# A nanobody against a RelE/StbE family toxin

An arginine set among leucines and a methionine gives one helix of this target a mixed character. Its charged tip can form salt bridges, while its long hydrocarbon stem can lie against nonpolar groups. The target is an addiction module toxin of the RelE/StbE family from Rhizobium, and the binder is a nanobody with three variable loops, CDR1, CDR2 and CDR3.

Target sequence: MPSVRLTQHALRDLERMRAFLRSKNAAAAKKASTKIVQTIQMLSSQPDMGRPIEDSQRGLRELIVRFGHDGYVVLYQYIGEEVLIAAIRHGREDGYK

Starting nanobody: EVQLVESGGGVVQPGGSLRLSCAASGFLILLYELYWYRQAAGIERELIASIRVGGITHYVDSVKGRFTISRDNSENTMYLQMNSLRAEDTGLYYCAAGIFGLGGEDSEDDYDYWGQGTLVTVSS

In silico complex, binder last:
Amino acid sequence: MPSVRLTQHALRDLERMRAFLRSKNAAAAKKASTKIVQTIQMLSSQPDMGRPIEDSQRGLRELIVRFGHDGYVVLYQYIGEEVLIAAIRHGREDGYK
Amino acid sequence: EVQLVESGGGVVQPGGSLRLSCAASGFLILLYELYWYRQAAGIERELIASIRVGGITHYVDSVKGRFTISRDNSENTMYLQMNSLRAEDTGLYYCAAGIFGLGGEDSEDDYDYWGQGTLVTVSS
């Protein structure tokens, strides 16, 4: 089973999300965090479940975490025996909607 | 089955060192805030060190400079390096994990998992 790791960028994303969630509703924050963690943990057994990013030579994939209205998007690489979480963002952070 | 298991406790002389481990099974620690608690006889359990998902650490004054908390997400294990041990460090050491987003506060009721403890005795 592949190892799952986070990049420094993804760690900073989590710290940013943590600060945002702590400033809001504690119960909603726990539910969102739980859903994100459960979905990421599935990558340890289903590392190719995320959608490949079509023009990427980097092996990048997107995994949608369904939660609330917008959800979250986990950007990761699956190469060899490793899953590397590259970024985590709220669904509306793209600004293209 | 989900659990945290502490190890590395024992008897040591004052000034000595010990390294505690907290191994997780049934879940991945990489998205958890991790904590070490200590309980001396007749006293309530106290938080002594914490480490966030991002690696930011916090220590209570009584252990600052002597103890180092760390995590190894690839081994699914947290550690506590204890140096310059004193008699007052004697107690039962527990690890705990809380899912990120709870703020890593001192709210024990919100932690998801607790270990059973490992005994540290500092005596001559």

All structures and outcomes here come from computed predictions of the interface, not from binding measurements. Residues are numbered sequentially along each chain, without an antibody numbering scheme. Mutations are always in the nanobody, and each variant is compared with its parent, the best design so far.

## The three binding loops

The variant Leu28Ile + Tyr32Phe + Gly54Asp + Phe100Ile underperforms the starting design in silico. It moves a side-chain branch and removes a hydroxyl in CDR1, adds a negative charge to CDR2 and takes an aromatic ring from CDR3. Neither design can be placed reliably on the target, so contacts cannot explain the difference, and the starting design remains the parent.

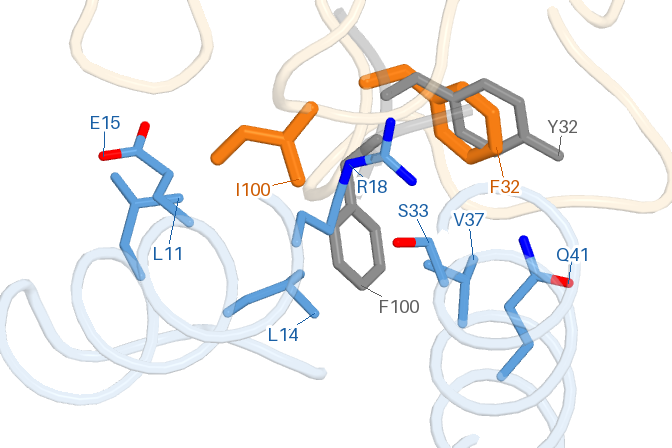
Phe100Ile and Tyr32Phe, with old side chains in gray, new ones in orange and target residues, including Leu14, Arg18 and Val37, in blue. The close-ups each come from a single predicted structure, whose polar contacts are dashed; the text follows the consensus of the predictions, so the two can differ.

With Gly54Arg + Asp112Gln, predicted binding is weaker. Both mutations make the nanobody more positive, by adding a base to CDR2 and removing an acid from CDR3. That might suit an arginine-bearing surface poorly, but there is no dependable model of the complex to support the idea.

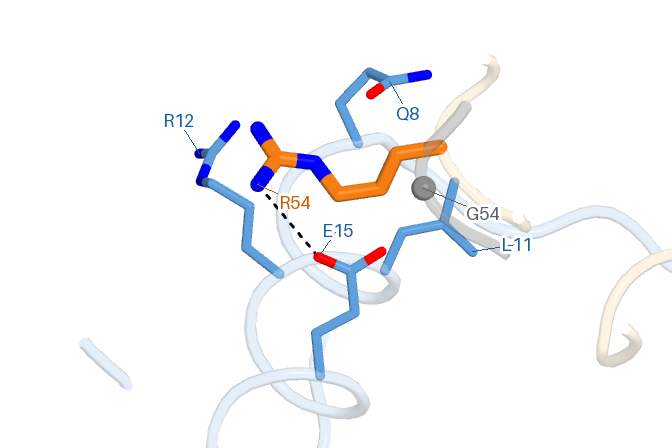
Gly54Arg with target Gln8, Leu11, Arg12 and Glu15.

Leu30Val is predicted to be tolerated, with no clear gain or loss. This CDR1 side chain becomes shorter but stays hydrophobic. The nanobody's position on the target is still uncertain, so the result says little about the residue's role, and the parent keeps leucine.

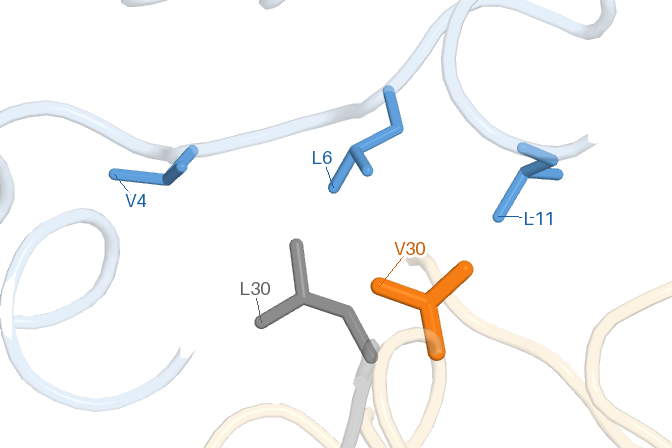
Leu30Val with target Val4, Leu6 and Leu11.

Glu33Asp + Val53Ile is predicted to be advantageous, and a well-defined complex now emerges. In CDR2, Ile53 rests against target Leu14, while Asp33 in CDR1 has no consistent partner. Isoleucine is one carbon larger than valine and may reach the nonpolar side of the helix more easily, although the shorter acid could also help. Neither mutation is tested alone, and both pass into the new parent.

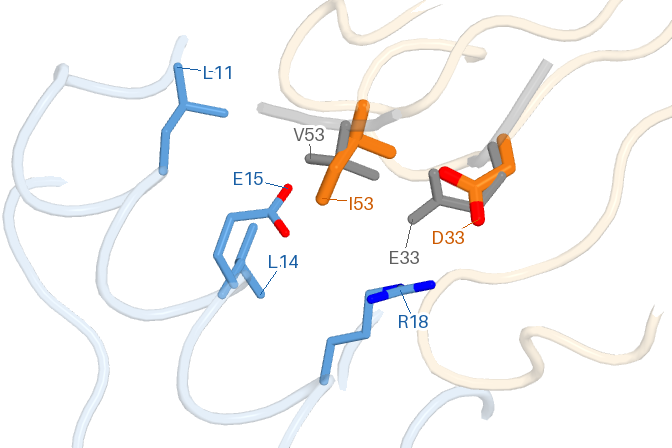
Val53Ile and Glu33Asp with target Leu11, Leu14, Glu15 and Arg18.

## CDR3 and the target helices

Phe100Ala + Leu102Gly is predicted to destabilize the complex. The parent's Phe100 lies among target Leu14, Arg18, Ser33 and Val37, bridging two helical stretches, and its Leu102 leans on target Lys30. With both side chains cut back, the nanobody no longer has a clear position. Lost hydrophobic contact is the likely cause, but this pair cannot show how much each residue contributes.

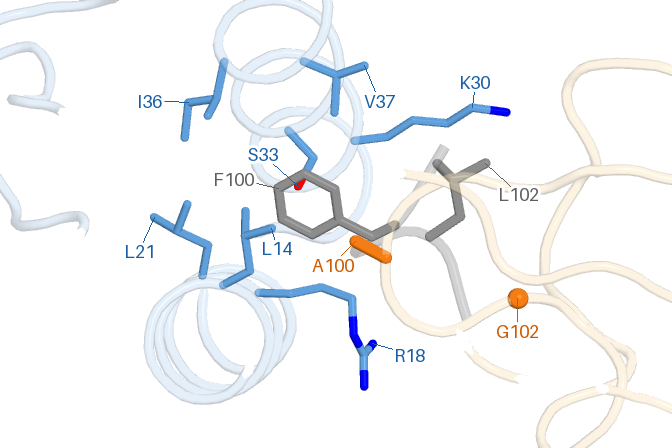
Phe100Ala and Leu102Gly with target residues including Leu14, Arg18, Lys30 and Val37.

Phe100Ala alone is predicted to be severely damaging. The binding arrangement becomes uncertain even though the nanobody keeps Leu102. A methyl group presumably cannot fill the space that the ring occupies between target Leu14 and Val37, or cover the stem of target Arg18. This isolates the side chain at position 100 as an important part of the modelled interface.

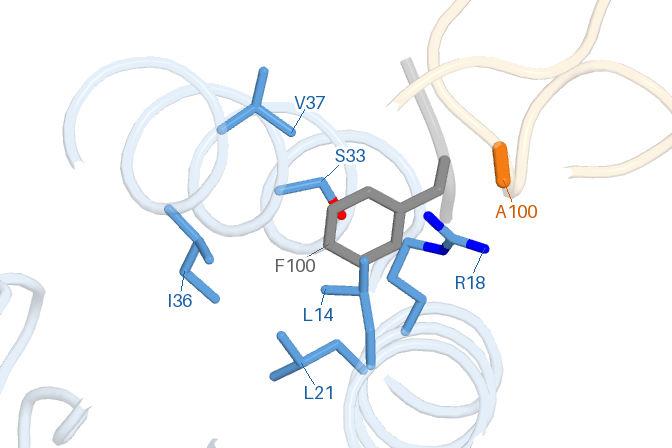
Phe100Ala with target residues including Leu14, Arg18, Ser33 and Val37.

Gly103Pro leaves predicted affinity about the same. Neither residue makes a lasting contact with the target from this CDR3 position. Proline restricts the backbone far more than glycine does, so the loop appears not to need glycine's flexibility here. The parent is retained.

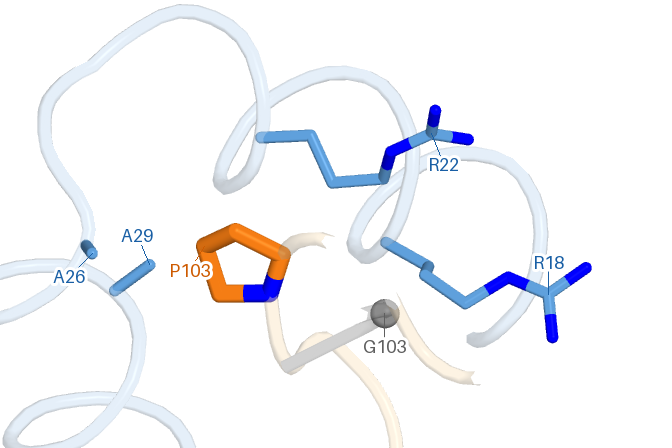
Gly103Pro with target Arg18, Arg22, Ala26 and Ala29.

Ile99Pro + Gly103Leu also performs much like the parent in silico. The nanobody's Ile99 sits against target Ser33, Thr34 and Val37, which Pro99 only grazes, while its new Leu103 reaches target Arg22 and Ala26. A loss at one position may offset a gain at the other, or both may matter little. Neither mutation is carried forward.

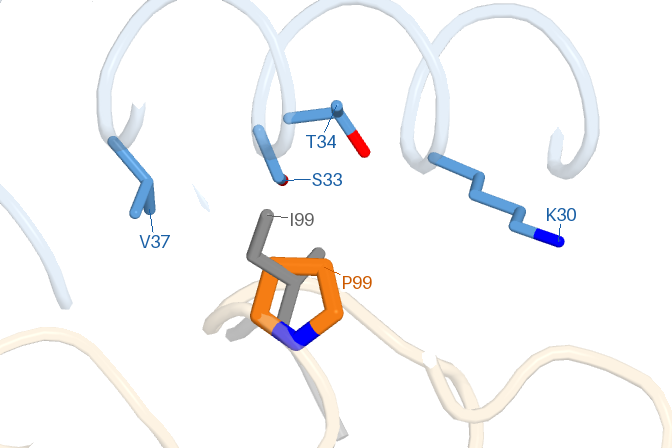
Ile99Pro with target Lys30, Ser33, Thr34 and Val37.

For His58Asn + Gly98Ala + Ile99Val + Phe100Trp, predicted affinity increases. Trp100 keeps the partners of the old phenylalanine, extends to target Met17 and Ile36, and forms a hydrogen bond to the backbone of target Leu14. Tryptophan's larger ring system and its NH donor plausibly suit a nonpolar space with helix backbone within reach.

The nanobody's Val99 still meets target Ser33 and Val37 but gives up Thr34, and its positions 58 and 98 have no persistent contact before or after. Trp100 offers the most visible explanation, yet the gain can be assigned only to the group. All four mutations enter the parent.

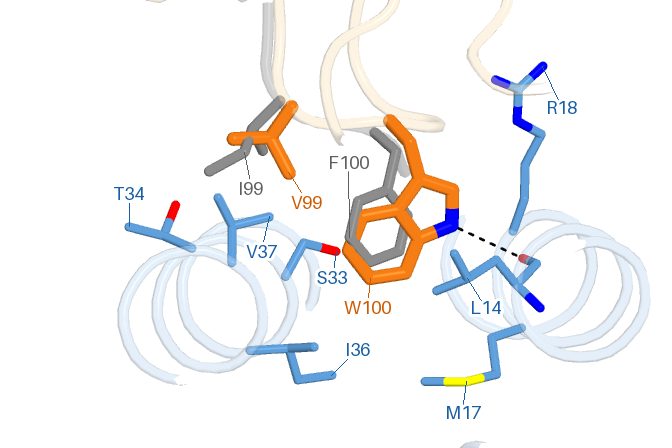
Phe100Trp and Ile99Val with target residues including Leu14, Met17, Arg18, Ile36 and Val37.

## CDR1, CDR2 and the target's N-terminal region

Gly54Thr is predicted to be neutral. The parent's Gly54 brushes target Leu11, and threonine adds only a glancing contact with target Glu15. Elsewhere, the nanobody's Trp100 loses its hydrogen bond to target Leu14 and its contact with target Ile36, which suggests that these details are not decisive on their own. Glycine stays.

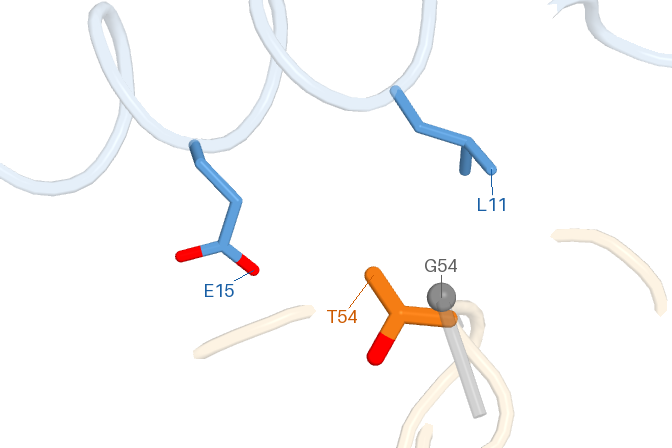
Gly54Thr with target Leu11 and Glu15.

With Leu30Tyr + Gly54Lys, predicted binding is far weaker. The parent's Leu30 lies along a target strand at Val4, Arg5 and Leu6, whereas the variant has no trustworthy placement. Tyrosine may be too bulky against that strand, or lysine may fit poorly beside target Leu11. The tolerance of valine at 30 and threonine at 54 leaves both explanations open.

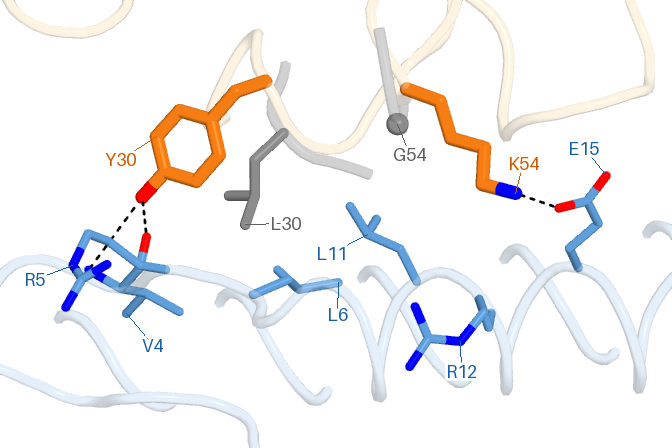
Leu30Tyr and Gly54Lys with target Val4, Arg5, Leu6, Leu11, Arg12 and Glu15.

Leu31Ile + Arg52Asn + Ile53Val + Gly54Ala underperforms by a wide margin in silico. In the parent, Leu31 nestles among target Leu6, Val37 and Ile40, and Ile53 covers target Leu11 and Leu14. The nanobody's Arg52 is close to target Arg18, so removing its charge could relieve repulsion, yet the variant loses any well-defined binding mode. Altered branching at 31 and a shorter side chain at 53 may spoil the hydrophobic fit, though the four effects cannot be separated.

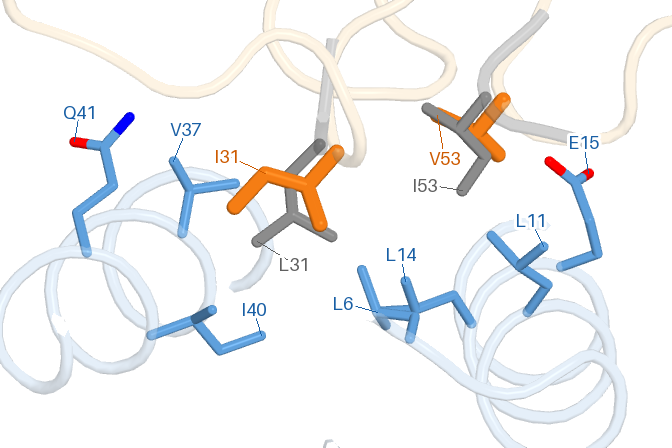
Leu31Ile and Ile53Val with target residues including Leu6, Leu11, Leu14, Val37 and Ile40.

## The rim and centre of the interface

Asp106Val is predicted to stabilize the complex greatly, and this variant becomes the parent. Neither aspartate nor valine holds a steady contact from this CDR3 position, and the changes appear elsewhere. The nanobody's Leu31 now reaches target Leu14, its Arg52 forms a salt bridge with target Glu15, and its Trp100 gains a backbone hydrogen bond to target Arg18. The effect therefore seems indirect. Replacing an acid with a branched, nonpolar residue may reshape CDR3 and let the whole nanobody seat better.

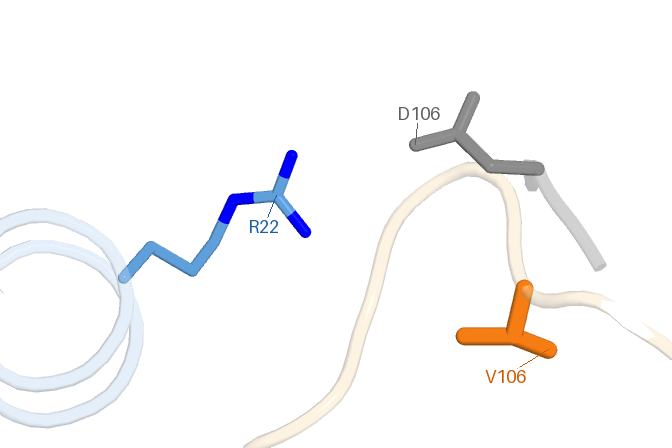
Asp106Val with target Arg22.

Leu28Ile + Trp100Ala is predicted to be highly damaging. The parent's Leu28 touches target Val4 and Gln41 and makes a backbone hydrogen bond to the latter, while its Trp100 spans the helices. The variant cannot be positioned with confidence. Loss of the ring is a likely cause, given the earlier alanine result at 100, but the change at 28 may contribute.

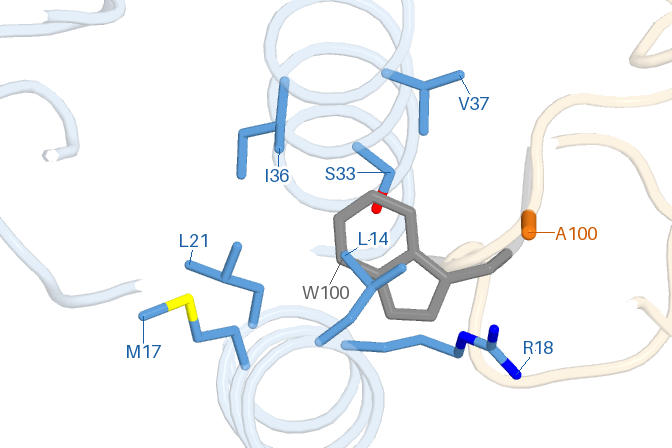
Trp100Ala with target residues including Leu14, Met17, Arg18, Ile36 and Val37.

For Leu28Tyr + Tyr32Lys + Gly101Tyr + Gly103Ala, predicted affinity decreases sharply, and no reliable arrangement remains. In the parent, Tyr32 rests on target Val37, and the backbones of Gly101 and Gly103 form hydrogen bonds to target Ser33 and Arg22, respectively. Lysine at 32 would bring a charge to a nonpolar contact, and tyrosines at 28 and 101 could crowd the interface. Alanine at 103 is a less obvious suspect, since an earlier parent tolerates proline there, but no mutation is isolated.

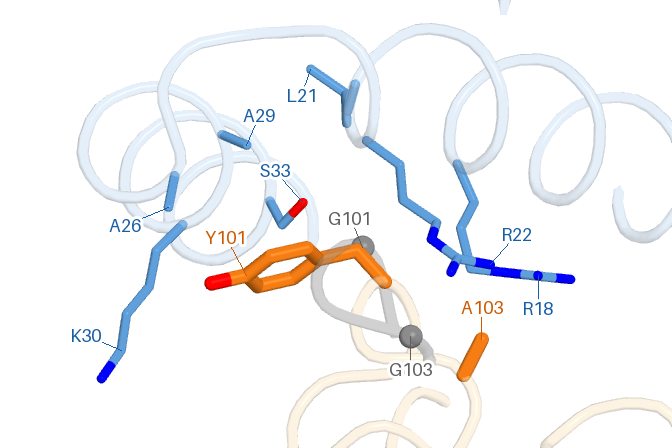
Gly101Tyr and Gly103Ala with target residues including Arg18, Leu21, Arg22 and Ser33.

Trp100Ala by itself makes predicted binding much weaker. This time the complex is defined well enough to show what is lost. Ala100 touches only target Lys30, giving up the hydrogen bonds and the contacts with target Leu14, Met17, Arg18, Ser33, Ile36 and Val37.

Other residues shift too. The nanobody's Leu30, Leu31 and Arg52 lose their packing against target Val4, Leu14 and Arg18, respectively, while its Leu31, Ile53 and Val99 pick up target Gln41, Glu15 and Thr34. These new contacts do not compensate, which suggests that the ring both fills space and holds the neighbouring loops in register.

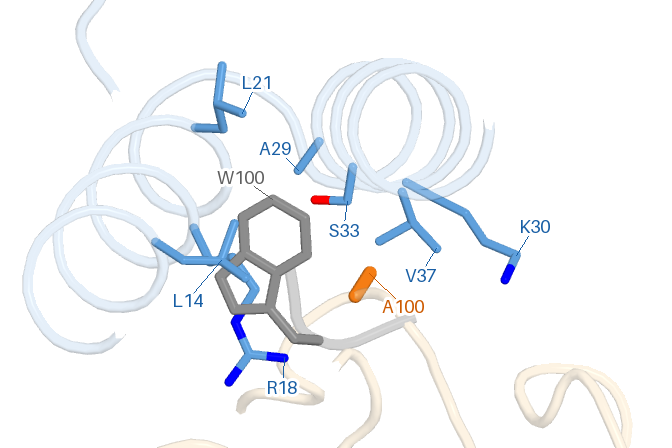
Trp100Ala with target residues including Leu14, Arg18, Lys30, Ser33 and Val37.

## The whole interface

The best design is the Asp106Val variant, which far outperforms the starting nanobody in silico and has a confidently predicted interface. In full, it carries Glu33Asp + Val53Ile + His58Asn + Gly98Ala + Ile99Val + Phe100Trp + Asp106Val.

Final nanobody: EVQLVESGGGVVQPGGSLRLSCAASGFLILLYDLYWYRQAAGIERELIASIRIGGITNYVDSVKGRFTISRDNSENTMYLQMNSLRAEDTGLYYCAAAVWGLGGEVSEDDYDYWGQGTLVTVSS

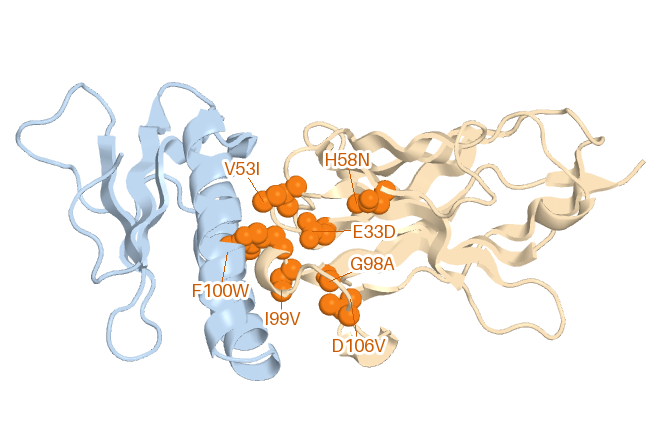
The final complex, with the target in pale blue, the nanobody in pale orange and side chains that differ from the start as orange spheres.

Above all, the predictions favor a large aromatic side chain at nanobody position 100, lying between the target helices beside Leu14, Arg18 and Val37. The best design uses tryptophan and surrounds it with other hydrophobic contacts. Its Leu28 and Leu30 meet the target strand, Leu31 links strand and helices, Tyr32 and Val99 cover target Val37, and Ile53 covers target Leu11 and Leu14. Support for these exact side chains is less direct, as most change only in combination.

Around this core, the favored model pairs opposite charges: nanobody Asp33 with target Arg18, nanobody Arg52 with target Glu15, and nanobody Asp112 with target Lys30. The CDR3 backbone adds hydrogen bonds to target Arg22, Lys30 and Ser33. At nanobody position 106, valine is strongly preferred to aspartate despite having no steady partner, while positions 54 and 103 accept some substitutions without benefit.

The clearest thing to avoid is cutting position 100 down to alanine. More tentatively, the predictions also disfavor a charged residue at 32 or 54, a bulky ring at 28, 30 or 101, and trimming or reshaping the hydrophobic side chains at 31 and 53.